# Minibinder variants against a Pleosporomycetidae polyketide cyclase/dehydrase

The site on this polyketide cyclase/dehydrase from Pleosporomycetidae mixes aromatic and aliphatic side chains with lysines, amides and loop backbone. A binder has to cover nonpolar surface without stranding the polar groups beside it, which give up water at a cost unless they find new partners.

Target sequence, possibly one domain of the protein: MSIVTTIDIASPPSQVRDKFLDFASLSKWHTSFFLSITPHGTLGPGQKLLVHFATGGQKMNPVIQQNTPTAFAWTGSIPFLFTGTHYFLFEESTAVPGGCRLTHSEEFSGALGWLMGGNAVAKQVGFAEKTRKGFEVFNADLKVACEKGD

Starting 94-residue minibinder: GEFPFDDEELDALFRFIGMMIRRSPAFYKLYGEEFAKLVDEHEKAHKENDPEKIAAARRKLAEAFEVLFEEELEKKYPKEYAEAEADVREVIAQ

Computed backbone of the complex, before any changes:
Amino acid sequence: MSIVTTIDIASPPSQVRDKFLDFASLSKWHTSFFLSITPHGTLGPGQKLLVHFATGGQKMNPVIQQNTPTAFAWTGSIPFLFTGTHYFLFEESTAVPGGCRLTHSEEFSGALGWLMGGNAVAKQVGFAEKTRKGFEVFNADLKVACEKGD
Amino acid sequence: GEFPFDDEELDALFRFIGMMIRRSPAFYKLYGEEFAKLVDEHEKAHKENDPEKIAAARRKLAEAFEVLFEEELEKKYPKEYAEAEADVREVIAQ
């Protein structure tokens, strides 16, 4: 199952990526989905992050999967039960000359519907919709932060 | 900590984990005795139908999850990890 959101930002892809990866400043422009993202060490693949979510104050320590000029991704899981890979792709926008097309997505698998009981399909759709809305608010906040030059 | 789950989703998760701890020795070893005790407290609180005890037990389990995920369990216990994976897949396939 996947959740995919996109937004066009009037700032070059490298500048949008640099703004996103400046996690120390994240709380200055966004607080409704991520409260904080804190590297354990470097941002290389295999290194961990501490991701603090707004929902219930929940925390996870995902492993960085990708960090390239165009992609940042991490994987978090409950062993055997749930695996989610969270992606940020920073590509040239076709809609906004000189701008960035941000793709913010998650691919997840495992027994999520089975864990929820009852109607597994409806429960997975409800979870995905909550997550999609959170992504869209994050994307809009990043767009504002990049376009204001802060 | 995990992806942002609400209270009902966390309770369902911890109920499943409790079932697996009792069914699978490999799963028990990976999660450990202290985690199993917290699961028992959560189940007892539900049997007593005590909302404050349920919330407290849920919080303790969520905190223990954060610690557990910092461990590299597959590297540390590769055989048990593979056995636990097979046991979970068997249950889910029912």
């Amino acid at each position: 199952m996947s959740i995919v959101t996109t937004i066009d930002i009037a700032s070059p892809p490298s500048q949008v990526r640099d703004k996103f990866l400046d996690f120390a400043s994240l709380s200055k422009w966004h607080t409704s989905f991520f409260l904080s993202i804190t590297p354990h060490g470097t941002l290389g693949p295999g290194q961990k992050l501490l991701v603090h979510f707004a929902t219930g104050g929940q925390k996870m320590n995902p492993v960085i999967q990708q960090n390239t000029p165009t992609a940042f991704a991490w994987t978090g899981s409950i062993p055997f039960l749930f695996t989610g890979t969270h992606y940020f792709l920073f590509e040239e926008s076709t809609a906004v000359p000189g701008g960035c097309r941000l793709t913010h997505s998650e691919e997840f698998s495992g027994a999520l519907g089975w864990l929820m009981g009852g109607n597994a399909v409806a429960k997975q759709v409800g979870f995905a919709e909550k997550t999609r809305k959170g992504f869209e608010v994050f994307n809009a906040d990043l767009k504002v932060a990049c376009e204001k030059g802060d | 900590g995990e992806f942002p789950f609400d209270d009902e989703e966390l309770d369902a998760l911890f109920r499943f984990i409790g079932m697996m701890i009792r069914r699978s020795p490999a799963f028990y070893k990976l999660y450990g005795e202290e985690f199993a005790k917290l699961v028992d407290e959560h189940e007892k609180a539900h049997k007593e139908n005590d909302p404050e005890k349920i919330a407290a037990a849920r919080r303790k389990l969520a905190e223990a999850f954060e610690v557990l995920f910092e461990e590299e369990l597959e590297k540390k216990y590769p055989k048990e990890y593979a056995e636990a994976e097979a046991d979970v897949r068997e249950v889910i396939a029912q």

Structures and outcomes here are all computed, with each effect reflecting how a model rates the predicted interface and none coming from measurement. Every change is made to the binder, on the best version so far, called the parent sequence.

Design 1. E2→V is predicted to boost binding. The starting binder cannot be placed reliably on the target, whereas V2, in the N-terminal loop, settles against target M60, S77 and F82. A small branched hydrocarbon probably suits this largely nonpolar patch better than a carboxylate, which is costly to bury. V2 enters the parent sequence.

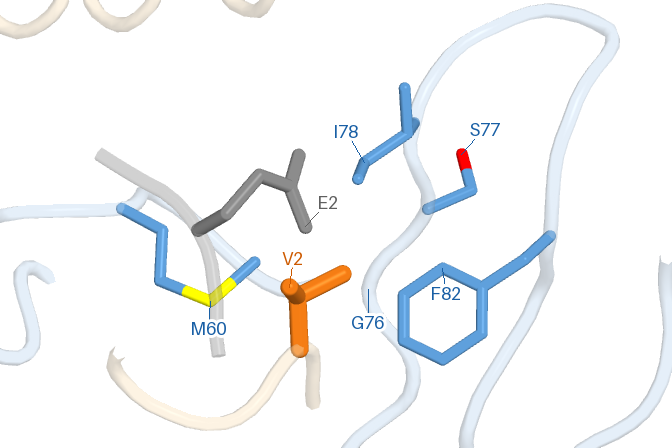
E2→V near target M60, S77 and F82, with the old binder laid onto the new pose, the old side chain gray, the new one orange and target residues blue. Only one of the repeated predictions is pictured each time, with dashes for its possible hydrogen bonds; the text counts only contacts that most of the models share.

Design 2. With V2→K/P4→H, predicted affinity is lower. In the parent sequence, V2 covers its patch and P4 lies against target F33, F53 and T55, but the variant has no dependable placement. Larger, more polar side chains plausibly fit this surface poorly, though the two changes cannot be judged separately. Neither is kept.

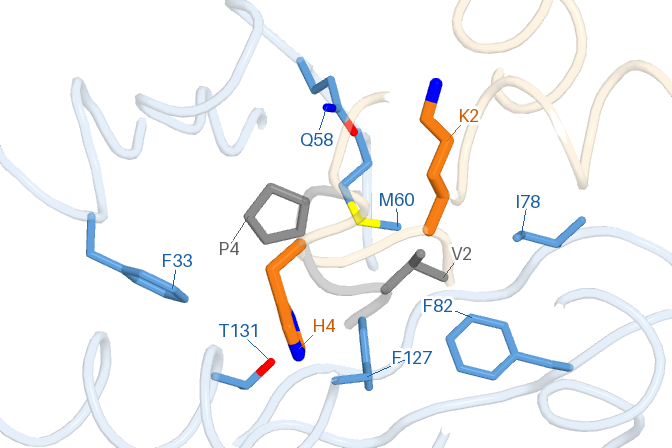
V2→K/P4→H laid onto the earlier design's pose, near target F33, M60, F82 and F127.

Design 3. E66→Q leaves predicted affinity about the same. Both side chains rest against target K59 from helix 4. The glutamate makes no salt bridge there, which may be why removing its charge matters little. E66 stays.

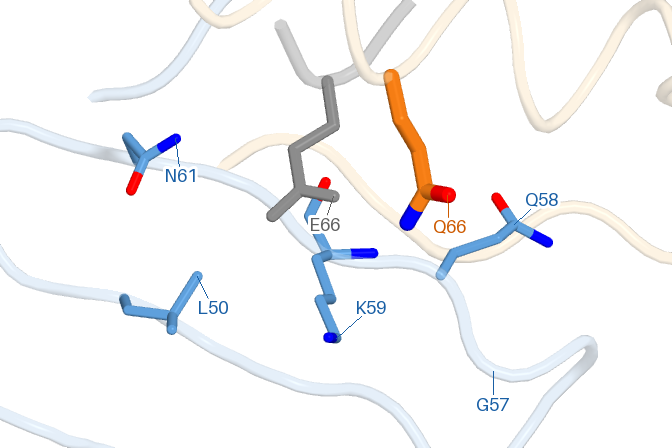
E66→Q beside target Q58, K59 and N61.

Design 4. F69→D/E74→R is expected to help. Loop residue 69 trades contact with target S77, I78 and P79 for a salt bridge to target K48, while position 74 in helix 5 has no consistent partner before or after. The interface also rearranges: binder Y31 hydrogen-bonds to the backbone of target P79, binder L68 meets that proline, and target N61 bonds to the backbone of binder E66 instead of to binder E70. The new charge pair may steer this shift, but neither change is tested alone. Both are carried forward.

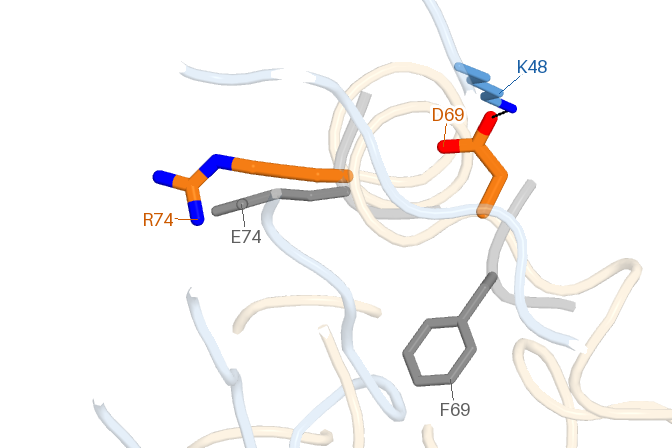
F69→D/E74→R with target K48, the old binder laid onto the new pose.

Design 5. L13→W is predicted to diminish binding. From helix 1, leucine only grazes target I78 and L81, while tryptophan presses against both and reaches target L115. Meanwhile binder F3 moves from target F108 and F127 to F53 and M60, and binder G1 loses a backbone hydrogen bond to target G84. The bulky ring seems to gain local contact by displacing the N-terminal loop. L13 is retained.

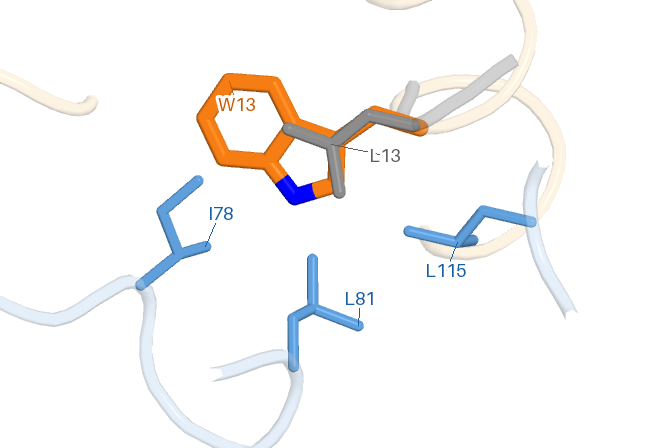
L13→W among target I78, L81 and L115.

Design 6. L10→E is expected to hurt. This helix 1 position goes from brushing target Q58 to forming a hydrogen bond with it, so the contacts alone do not explain the result. One possibility is that the bond fails to repay the cost of partly desolvating a charge. The change is dropped.

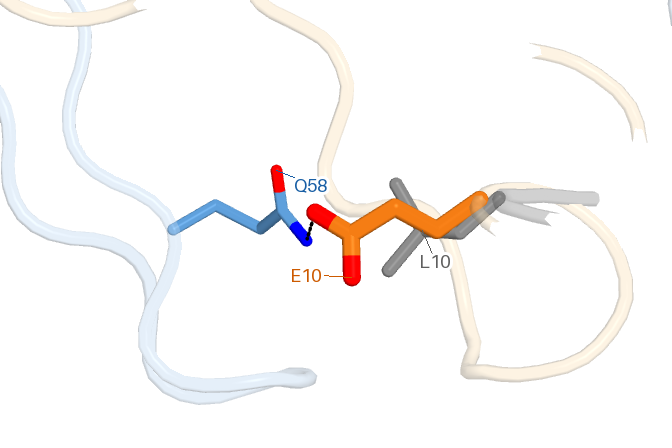
L10→E next to target Q58.

Design 7. F65→S makes little difference to predicted binding. Phenylalanine in helix 4 leans on target I78, whereas serine has no lasting contact. Binder L13 picks up target L81, which may offset the loss. The parent sequence keeps F65.

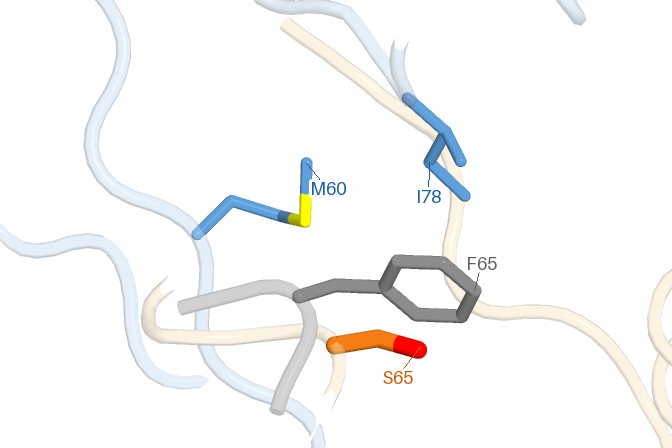
F65→S near target M60 and I78.

Design 8. For F5→H/D6→Y, predicted affinity is lower. In the N-terminal loop, F5 contacts target I78, F82, L112 and F127, and its backbone hydrogen-bonds to target Q58. Histidine leaves that hydrophobic cluster for target T55 and Q58. Tyrosine replaces the salt bridge between binder D6 and target K130 with simple contact against K130 and target F127, and binder V2 and F3 shift partners too. The cost may come from either change or from the combined disturbance of the loop. Both are set aside.

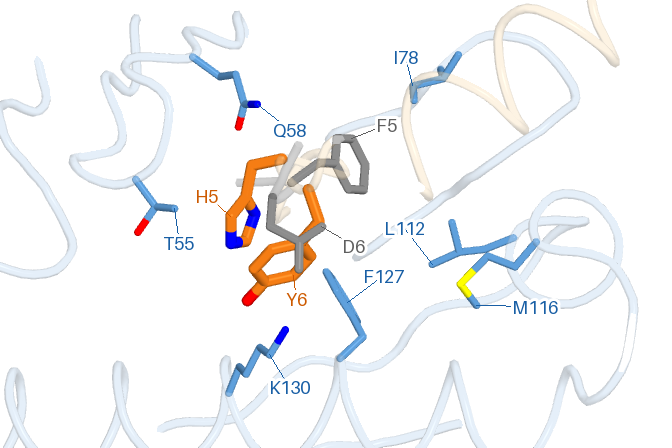
F5→H/D6→Y with target T55, Q58, I78, F127 and K130.

Design 9. A12→Y/Y81→S is predicted to boost binding greatly. Alanine in helix 1 scarcely reaches target L115, but tyrosine extends to target M116 and G117. In helix 6, serine keeps the contact with target F80 that tyrosine makes. Elsewhere, binder F3, F27 and F65 gain target I78, L81 and P79 respectively, while some N-terminal contacts lapse. More reach at one position and less bulk at the other may seat the binder better around this target loop, though their shares are unknown. Both join the parent sequence.

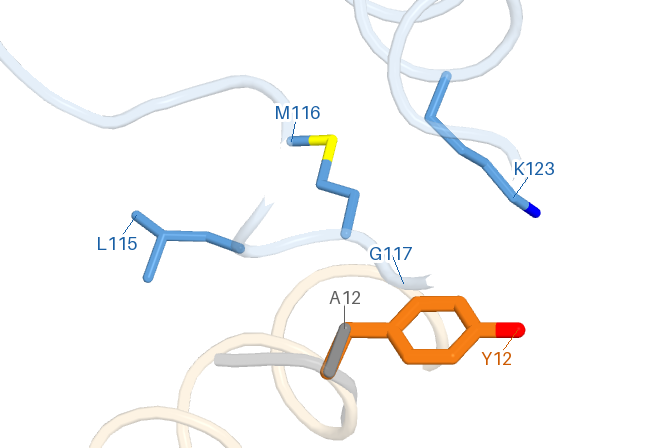
A12→Y beside target L115, M116, G117 and K123.

Design 10. Predicted affinity is higher with F65→L. Phenylalanine touches target I78 and P79, and leucine only I78, so added contact is not the explanation. Since serine here is neutral in an earlier background, shrinking the side chain is probably not enough by itself. Leucine may offer a better-fitting nonpolar shape, and it is adopted.

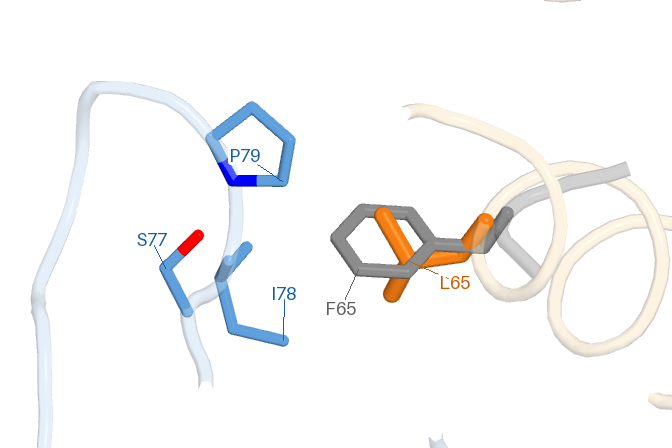
F65→L by target S77, I78 and P79.

Design 11. L10→I/E70→K is expected to hurt badly. E70 in helix 5 lies against target P79 and F80 and hydrogen-bonds to target S77 and the F80 backbone. Lysine, which cannot accept hydrogen bonds through its charged side chain, keeps only the proline contact. Isoleucine loses the contact of L10 with target Q58. Binder Y31 also loses its bond to target P79, and binder I17 and F27 leave target L81. The charge reversal is the likelier cause, although it is not isolated. The parent sequence stands.

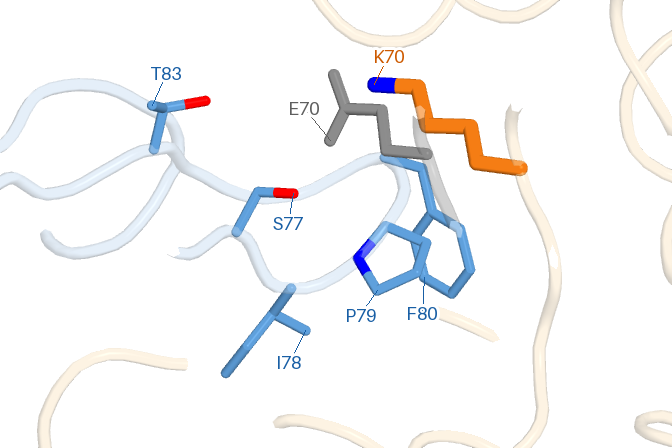
E70→K alongside target S77, P79 and F80.

Design 12. F5→V has no clear effect on predicted affinity. The side chain moves from target F82 and F127 to target Q58, and binder D6 loses its salt bridge to target K130. In possible compensation, binder V2 reaches target F127 and the backbone of binder G1 bonds to target W74 and H86. This suggests that losing the ring and salt bridge does not fully account for design 8. F5 remains.

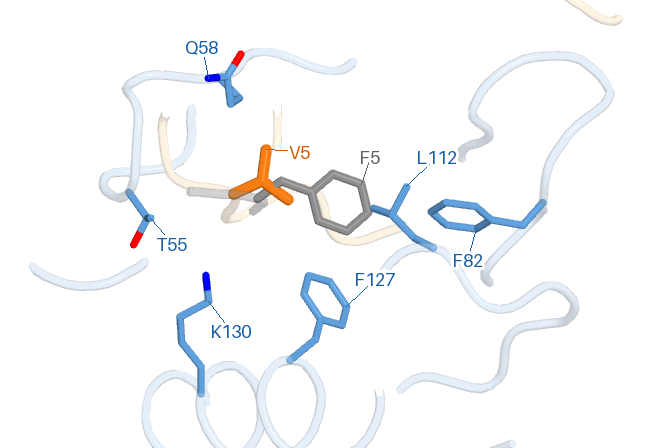
F5→V amid target Q58, F82, F127 and K130.

Design 13. With F27→L/I92→V, predicted binding is essentially unchanged. Position 27 in helix 2 keeps target F80 but releases L81, and position 92 in helix 6 keeps target A111 but releases W114. Binder Y12 and F16 gain target K123 and A111 respectively. Trimming seems tolerable when both residues stay hydrophobic, but neither change is taken up.

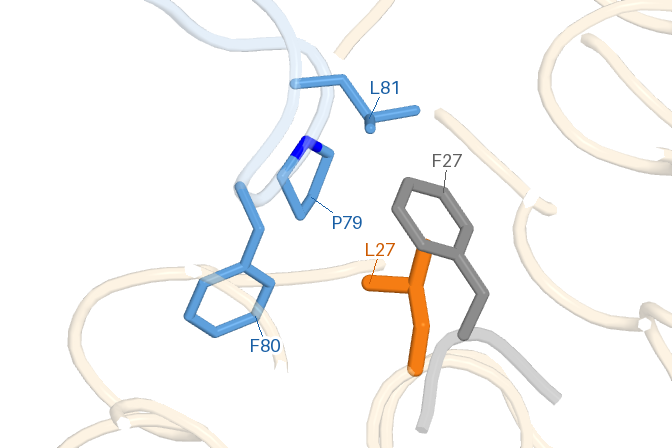
F27→L near target P79, F80 and L81.

Design 14. G1→H is expected neither to help nor to hurt. The terminal glycine skims target W74, H86 and E106. Histidine contacts target F53, hydrogen-bonds to E106, and pairs its backbone with those of target W74 and G84. The contacts do not explain why this brings no gain. G1 is kept.

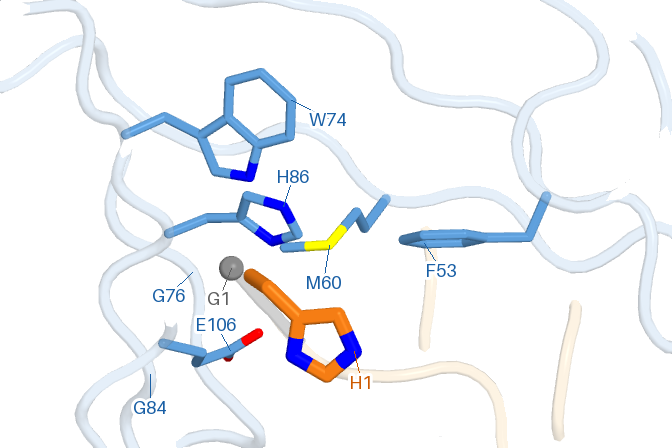
G1→H with target F53, W74, G84 and E106.

Design 15. F27→R is predicted to diminish binding. Arginine stays against target F80 and adds hydrogen bonds to the backbone of target P79 and F80, but gives up target L81. Leucine also loses L81 in design 13 without evident cost, so the likelier problem is a charge placed against a hydrophobic loop. F27 stays.

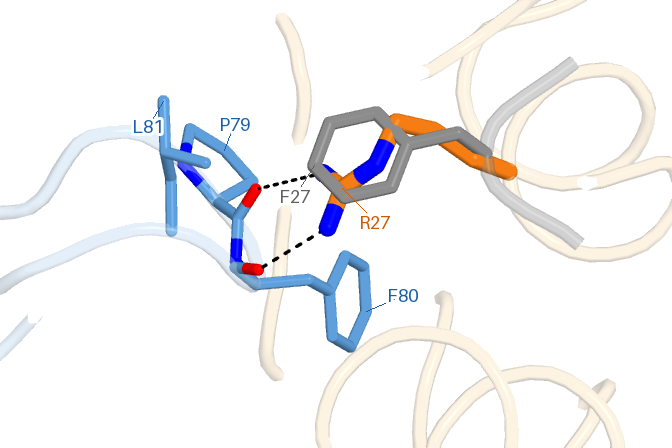
F27→R beside target P79, F80 and L81.

The best sequence overall is design 10, which carries E2→V/A12→Y/F65→L/F69→D/E74→R/Y81→S. Its interface is modelled with confidence, and its predicted affinity is far higher than that of the start.

Final sequence: GVFPFDDEELDYLFRFIGMMIRRSPAFYKLYGEEFAKLVDEHEKAHKENDPEKIAAARRKLAEALEVLDEEELRKKYPKESAEAEADVREVIAQ

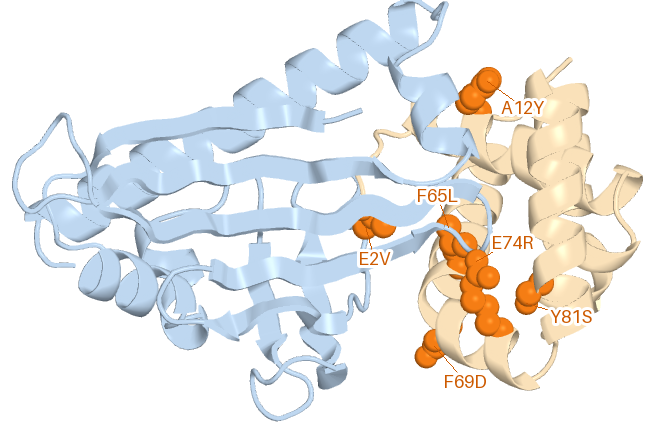
The whole final complex, with the target pale blue, the binder pale orange and side chains that differ from the start as orange spheres.

## What the predictions favor

The predictions favor a binder that surrounds target I78, P79, F80 and L81 with nonpolar side chains, here including binder L13, F16, I17, F27, L30, L65, L68, L73 and V88. Fit appears to count for more than size: leucine is preferred to tryptophan at 13 and to phenylalanine at 65. Tyrosine at 12 together with serine at 81 gives the largest single step in predicted binding.

A second hydrophobic region takes the binder's N-terminal loop, with F3 against target F108, P4 against target F33 and F53, and F5 against target F82 and F127. A small nonpolar residue is favored at binder position 2, while position 5 tolerates valine and position 1 histidine.

The favored polar groups have specific partners. Binder E70 and Y31 bond to the target's S77–F80 stretch, binder D69 (introduced with R74) pairs with target K48, and binder D6 and E9 pair with target K130, though the D6 bridge appears dispensable. The predictions argue against glutamate at 2 or 10, arginine at 27, and the pairs V2→K/P4→H, F5→H/D6→Y and especially L10→I/E70→K. An extra hydrogen bond or contact does not by itself raise predicted affinity at this site.